Nanobody design against a bacterial mRNA interferase

The target was a bacterial mRNA interferase, or possibly one domain of it, with this sequence: MQKHSKSYPKRGEIFIADLDPGFGREMRKKRPILVISNNTLNKNSNTLIMVPFSSIVPEFMGPNIVDIENEGLDKRSAIIVDQIRSVDKGRLINKVGNLTSYKLFEVEDALKIVLGLESLV

The starting nanobody had this sequence: EVQLVESGGGLVQAGESLRLSCAASGSIAGAFLAGWYRQPPGKQREGVAAIRRDDETVYAESVKGRFAISKANAKNTVYLQMNSLRPEDTAVYYCKVLTPYGHYWGQGTQVTVSS

Predicted starting complex, target first:
């Protein structure tokens, strides 16, 4: 019996996604996004959780910004973690890369800060 | 705010070791992530190693098994032990921390590895 490999978006992958329509200050347009949801959710749900990239890199970087360069993108970008969003997989257009483990660490800890998830020791 | 000062850089021969230190002027106990970046000559800055508040670590593939990051919260210091150094490890090494207030960088220390 031959098993088929099923492709699904994986944590740490970067896709071009269509984020239109949006409302208010929500990020819109076709842009790169990072899949941040766990792979059980990514495999089994119609939705996933992502954070978007911006080509506008602020001069002053608050804790919500992760600076990104050459992670499968044409130009310098930043991940805007406070724009975290659940999206339907149908918004994904094509994969463009993977984030390094180092940068994924940075995104994860930026998310902890903006979501108020403080580790008590 | 946190000010970071790196030390321990220098000129070494391939195969030798160096230990970098990053002294913080403020407490790093509140830092979510502390780590090391490097900028090789003519190349962009890249992540090397990072350590979380709970001591979970990450390393660039090119340094796994050779470099070790650690921290001493009581001394407000982050360390990078660099073993089996290679000429491609030549770079300016920067300390960085992420706090609830943002990203903080040191001034950098030069590491040069001759063949």

All structures and binding outcomes described here were predicted by a computer model, and none was measured.

Round 1 made the changes A50V/L98I and was predicted to impair binding. In the parent, the best design so far, A50 in CDR2 lay against target Y102, while L98 in CDR3 rested on the target's helical residues D109, A110 and I113. The variant could not be placed reliably on the target. Its β-branched side chains may have fitted the helix less well, but neither change was tested alone, and both were dropped.

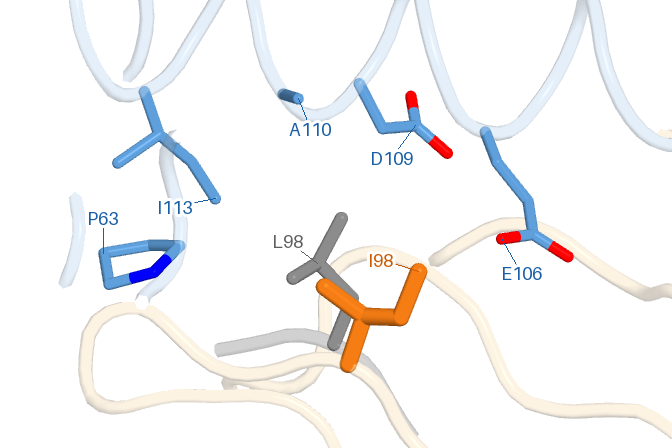
L98I beside target P63, E106, D109, A110 and I113, with the old side chain in gray, the new one in orange and target residues in blue. In every panel, a dashed line is a polar contact in that particular model; the text counts only contacts that most of the models share.

Round 2, L33F/E56D/P100Y, left predicted binding about the same. Binder L33 in CDR1 had touched target F105, E106 and D109, and phenylalanine kept these while adding target Y102. Binder D56 still met target F105, and binder Y100 settled against target I113, which proline had only grazed. Larger side chains apparently fitted at 33 and 100, but the set offered no net benefit and was not kept.

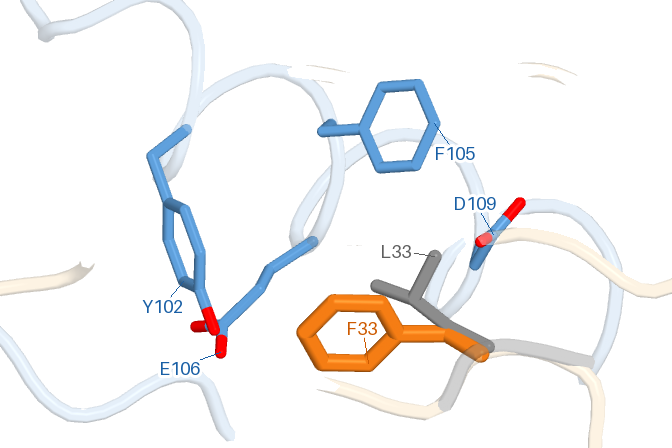
L33F with target Y102, F105, E106 and D109.

In round 3, F32K/V58Q was predicted to impair binding severely. Binder F32 had contacted target D109, K112, I113 and E118, and V58 in CDR2 had covered target S101, Y102 and F105. No dependable arrangement emerged for the variant. Polar side chains probably suited these partly hydrophobic patches poorly, and the lysine may have been repelled by target K112. The parent stayed.

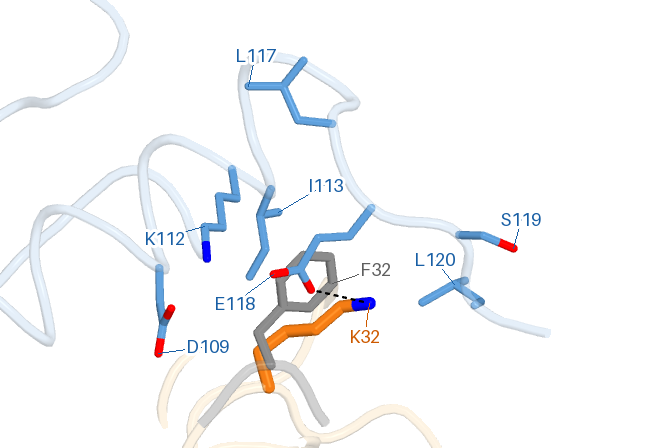
F32K among target D109, K112, I113 and E118.

Round 4 tried A50I/V58L, which impaired predicted binding. Binder I50 reached target F105 as well as Y102, and binder L58 kept the partners valine had. However, the framework lost hydrogen bonds from the W36 backbone to target Y102 and from Y37 to target K103. The extra bulk may have nudged the target helix away from the framework. Neither change was retained.

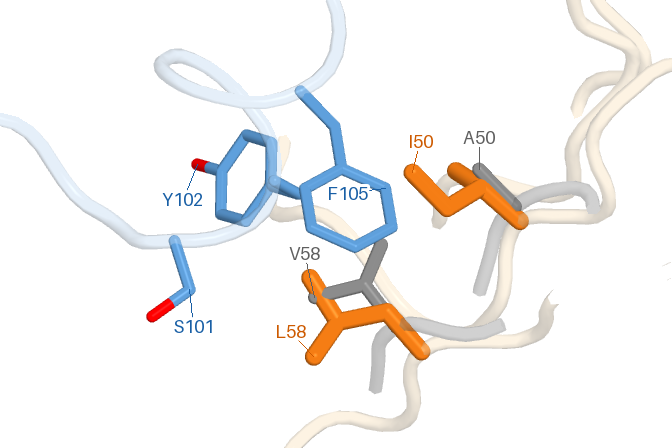
A50I/V58L with target S101, Y102 and F105.

R52K/P100S, in round 5, was also predicted to impair binding. R52 in CDR2 had lain against target F105 and formed salt bridges with target E108 and D109, whereas binder P100 only brushed target P63 and I113. Lysine keeps the charge but lacks the broad guanidinium group that can span neighbouring acids. That was a plausible cause, though the variant's placement was uncertain and the serine could have contributed. The pair was discarded.

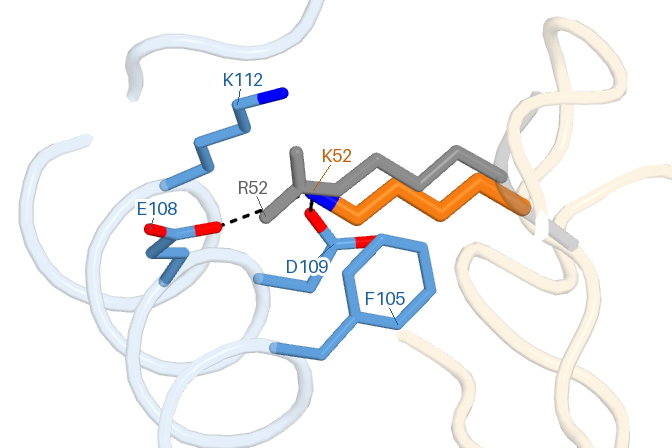
R52K near target F105, E108, D109 and K112.

Round 6 combined F32E/G35Y/T99Y and greatly impaired predicted binding. Binder G35 had been at the edge of contact with target Y102, as had binder T99 with target P63 and I113. With no trustworthy model of the new complex, the causes could only be inferred: glutamate put a negative charge where F32 had met target D109 and E118, and the tyrosines may have lacked room. The starting design remained the parent.

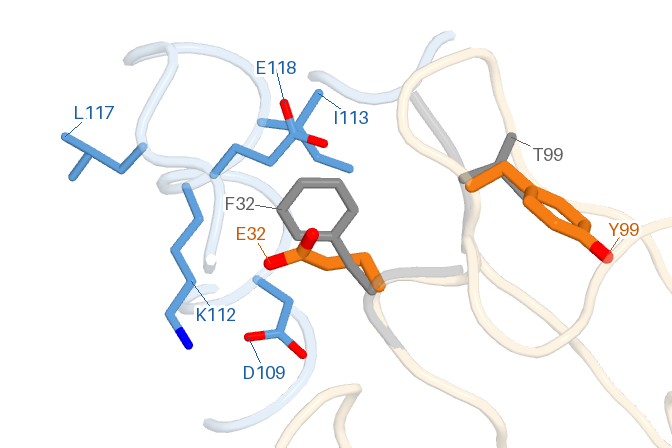
F32E and T99Y, laid onto the parent's pose, with target D109, K112, I113, L117 and E118.

Round 7 introduced P100A/Y101Q and was predicted to improve binding. Both CDR3 positions were peripheral before and after, with 100 skimming target P63 and I113 and 101 skimming target P63. Elsewhere, binder L98 lost its contact with target A110. The contacts did not explain the gain, and neither change could be credited alone. This variant became the parent.

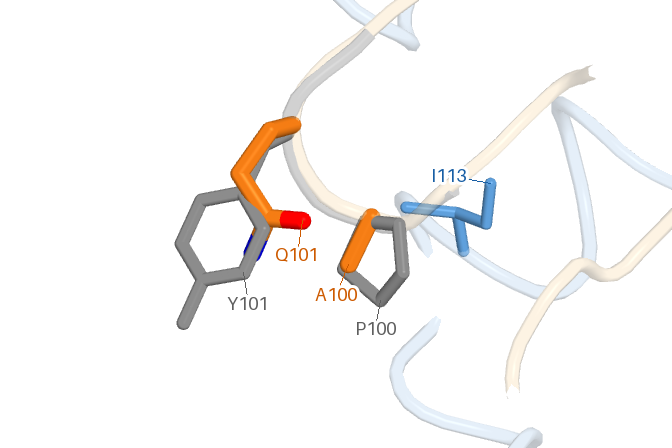
P100A/Y101Q with target I113.

With G30S/F32A/Q101Y in round 8, predicted binding was essentially unchanged. Binder A32 kept target I113 but gave up D109, K112 and E118. Binder S30 came just within reach of target L120, and binder Y101 grazed target F60 and P63. A salt bridge from binder R53 to target E118 and contacts from binder L98 to target P63 and A110 appeared, perhaps offsetting the missing ring. The changes were not adopted.

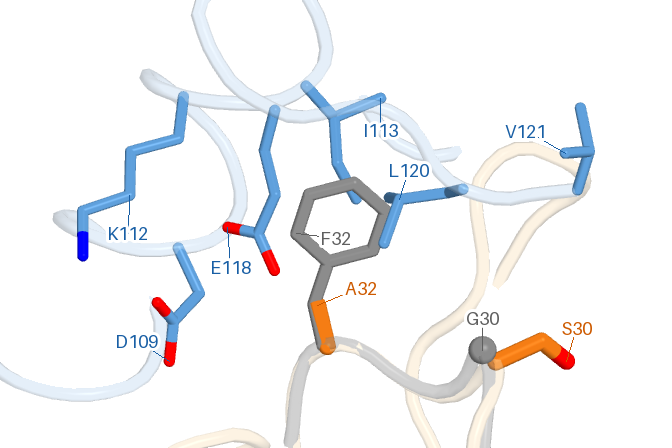
G30S and F32A with target D109, K112, I113, E118, L120 and V121.

Round 9 tested F32A/Q101Y and again made no appreciable difference to predicted binding. Binder A32 touched target D109 and I113, losing K112 and E118, while binder Y101 stayed at the fringe of target F60 and P63. Together with round 8, this suggested that the ring at 32 was dispensable and that serine at 30 added little in this background. The parent was retained.

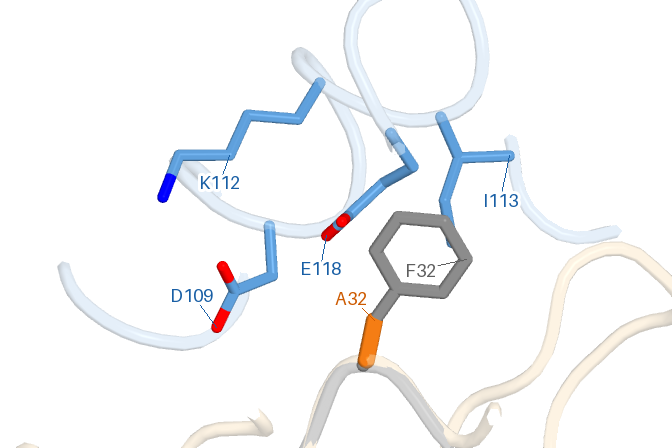
F32A beside target D109, K112, I113 and E118.

In round 10, A31I/A34T improved predicted binding. Neither CDR1 position made a steady contact with the target before or after, but binder L98 gained contacts with target P63 and A110. The effect may have been indirect, with the larger side chains altering how the binding loops were supported. Both changes were carried forward.

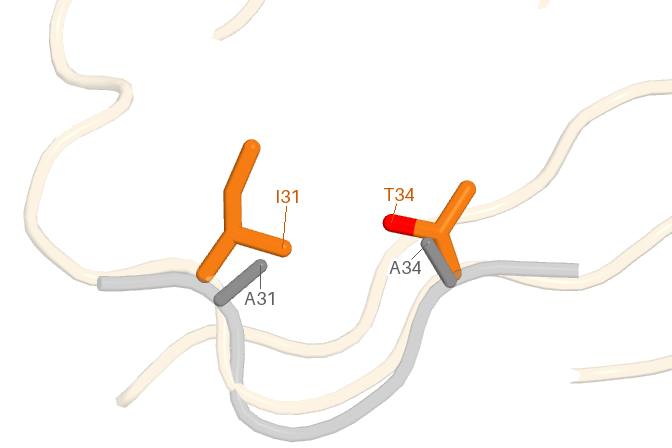
A31I/A34T, with no target residue close enough to be drawn.

Round 11 applied G30S/F32A to the new parent, and predicted binding held about level. Here binder F32 had rested on target I113 and E118, whereas alanine only brushed target D109, I113 and L120. Binder S30 lightly touched target L120, and binder L33 lost its contact with target D109. The ring once more appeared to contribute little, and the parent stood.

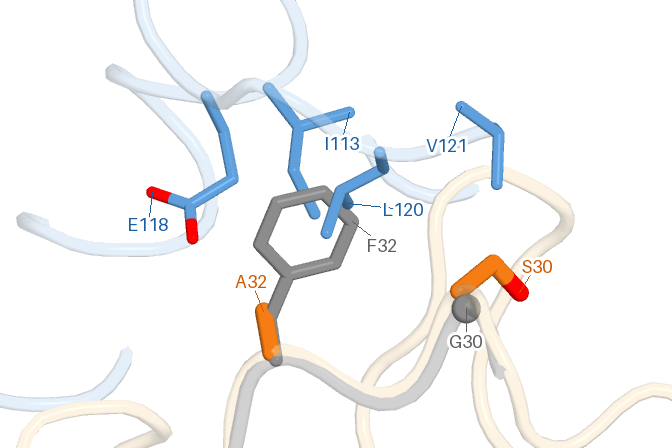
G30S/F32A with target I113, E118, L120 and V121.

Round 12 made G30S/F32A/Q101Y on that same parent and was predicted to improve binding. Binder S30 and A32 made the same faint contacts as in round 11. Where binder Q101 had skimmed target G62 and P63, tyrosine now lay against target V121, and binder A100 gained target L120. Only Q101Y separated this variant from the previous one, so the tyrosine probably helped by engaging the hydrophobic end of the target chain. The same set had been neutral in round 8, suggesting that its benefit depended on A31I/A34T. All three changes were kept.

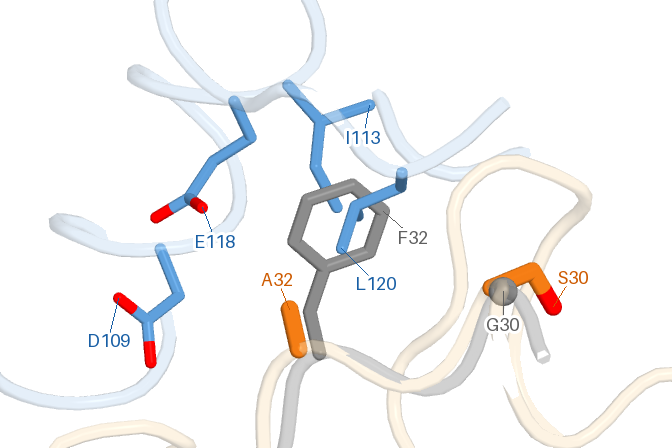
G30S and F32A near target D109, I113, E118 and L120.

Round 13, R52F/E56S/A100I, was predicted to impair binding sharply. In the parent, binder R52 paired with target E108 and D109, binder E56 touched target F105, and binder A100 touched target L120. The variant had no reliable position on the target. Phenylalanine cannot form the arginine's salt bridges, a likely cost in keeping with round 5, although the other changes may have shared the blame. The set was dropped.

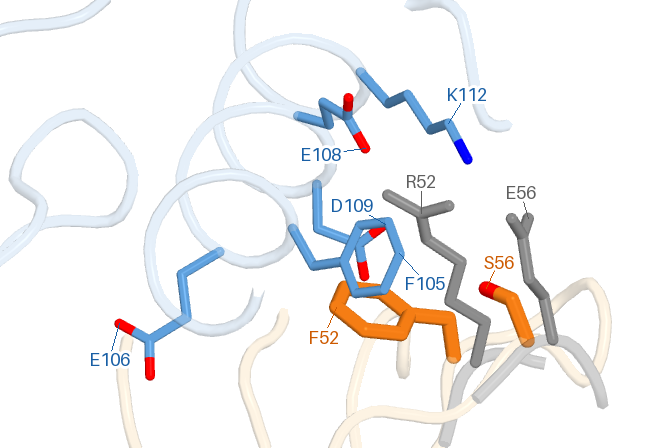
R52F and E56S with target F105, E106, E108, D109 and K112.

T57D/T99W, in round 14, strongly impaired predicted binding. Binder position 57 remained in only marginal contact with target F105. Binder W99 grazed target P63 and I113 as threonine had, along with L120, and binder R53 gained a hydrogen bond to the backbone of target S119. These small shifts did not account for so large a loss. The parent was unchanged.

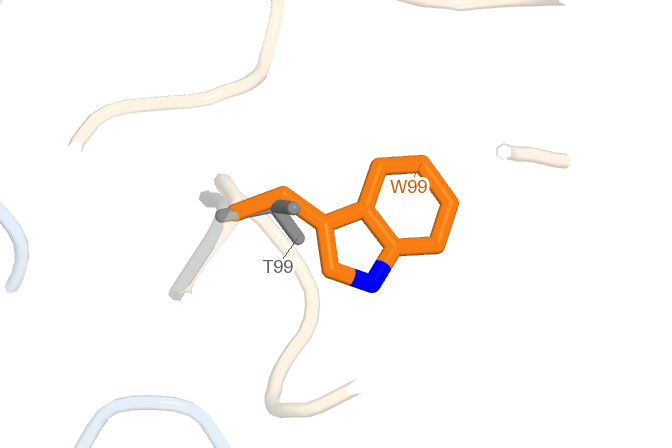
T99W, with no target residue near enough to be shown.

Round 15 brought L98E/T99V, and predicted binding was heavily impaired. Binder L98 had sat between target P63 and the helical residues D109, A110 and I113, while binder T99 hardly met the target. The variant could not be modelled in place with confidence. A carboxylate in this largely nonpolar site, beside target D109, would probably be costly, though the valine's share was unknown. Neither change was kept.

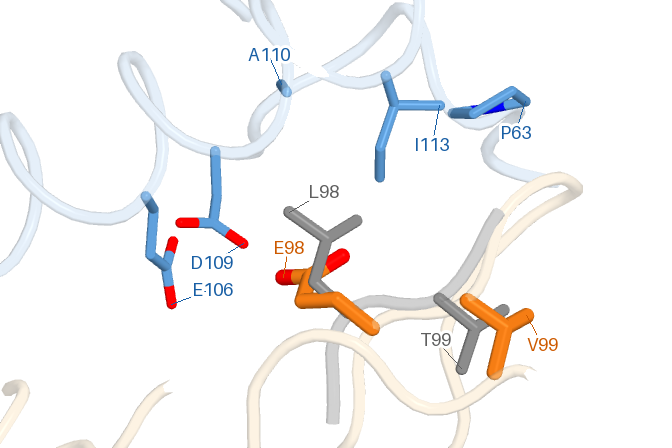
L98E/T99V among target P63, E106, D109, A110 and I113.

In round 16, L98I/A100F was predicted to impair binding. Binder I98 touched target E106 in place of all the leucine's partners. Binder F100 spread beyond target L120 to I113, E118 and S119, but binder Y101 lost target V121 and binder R53 lost target L120. The ring's wider reach apparently did not make up for the packing lost around it. As in round 1, isoleucine at 98 was a suspect but had not been isolated. The parent stayed.

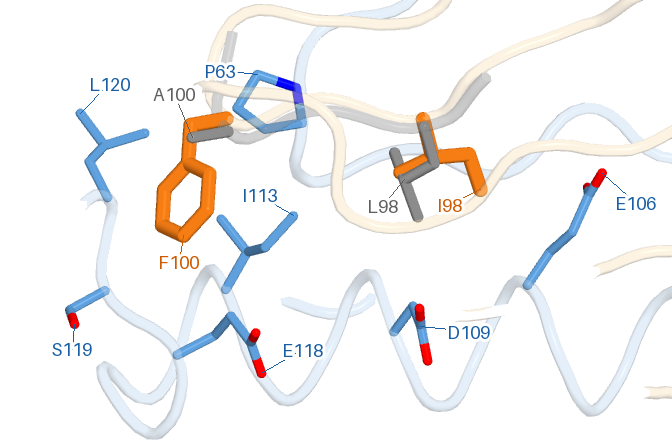
L98I/A100F with target P63, E106, D109, I113, E118, S119 and L120.

The best design came from round 12. It carried G30S/A31I/F32A/A34T/P100A, with Y101 restored, and was predicted to bind far better than the start, through a confidently modelled interface. Its sequence was: EVQLVESGGGLVQAGESLRLSCAASGSIASIALTGWYRQPPGKQREGVAAIRRDDETVYAESVKGRFAISKANAKNTVYLQMNSLRPEDTAVYYCKVLTAYGHYWGQGTQVTVSS

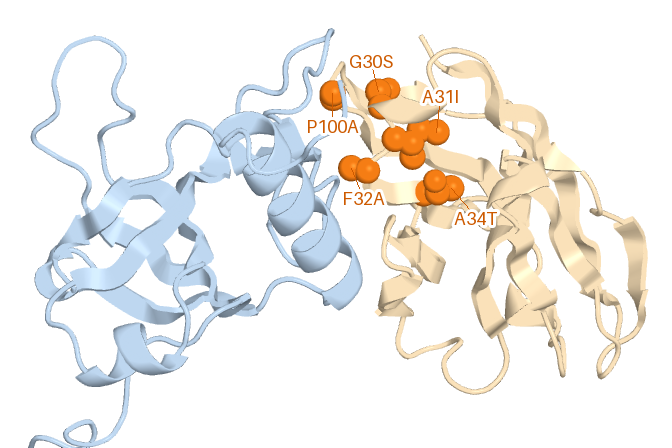
The whole final complex, with the target in pale blue, the binder in pale orange and the side chains that differ from the start as orange spheres.

The predictions favored a binder that covered the target helix from S101 to I113 with modestly sized nonpolar side chains and met its acids with positive charges. Binder A50 and V58 lay on target Y102, binder L33 and V58 on target F105, and binder L98 between the helix and target P63. Binder R52 paired with target E108 and D109, and binder K96 with target E106. Hydrogen bonds ran from binder Y37 to target K103 and E106, and from binder H103 to the target backbone at G62 and I65.

The predicted gains came from around that core. They favored binder I31 and T34 together, with A100 and Y101 against target L120 and V121, and alanine was enough at binder position 32. Although each was tested only alongside other changes, the predictions argued against replacing binder R52 or L98, enlarging 50 and 58 together, placing a charge at 32 or a polar residue at 58, and putting a large aromatic side chain at 99.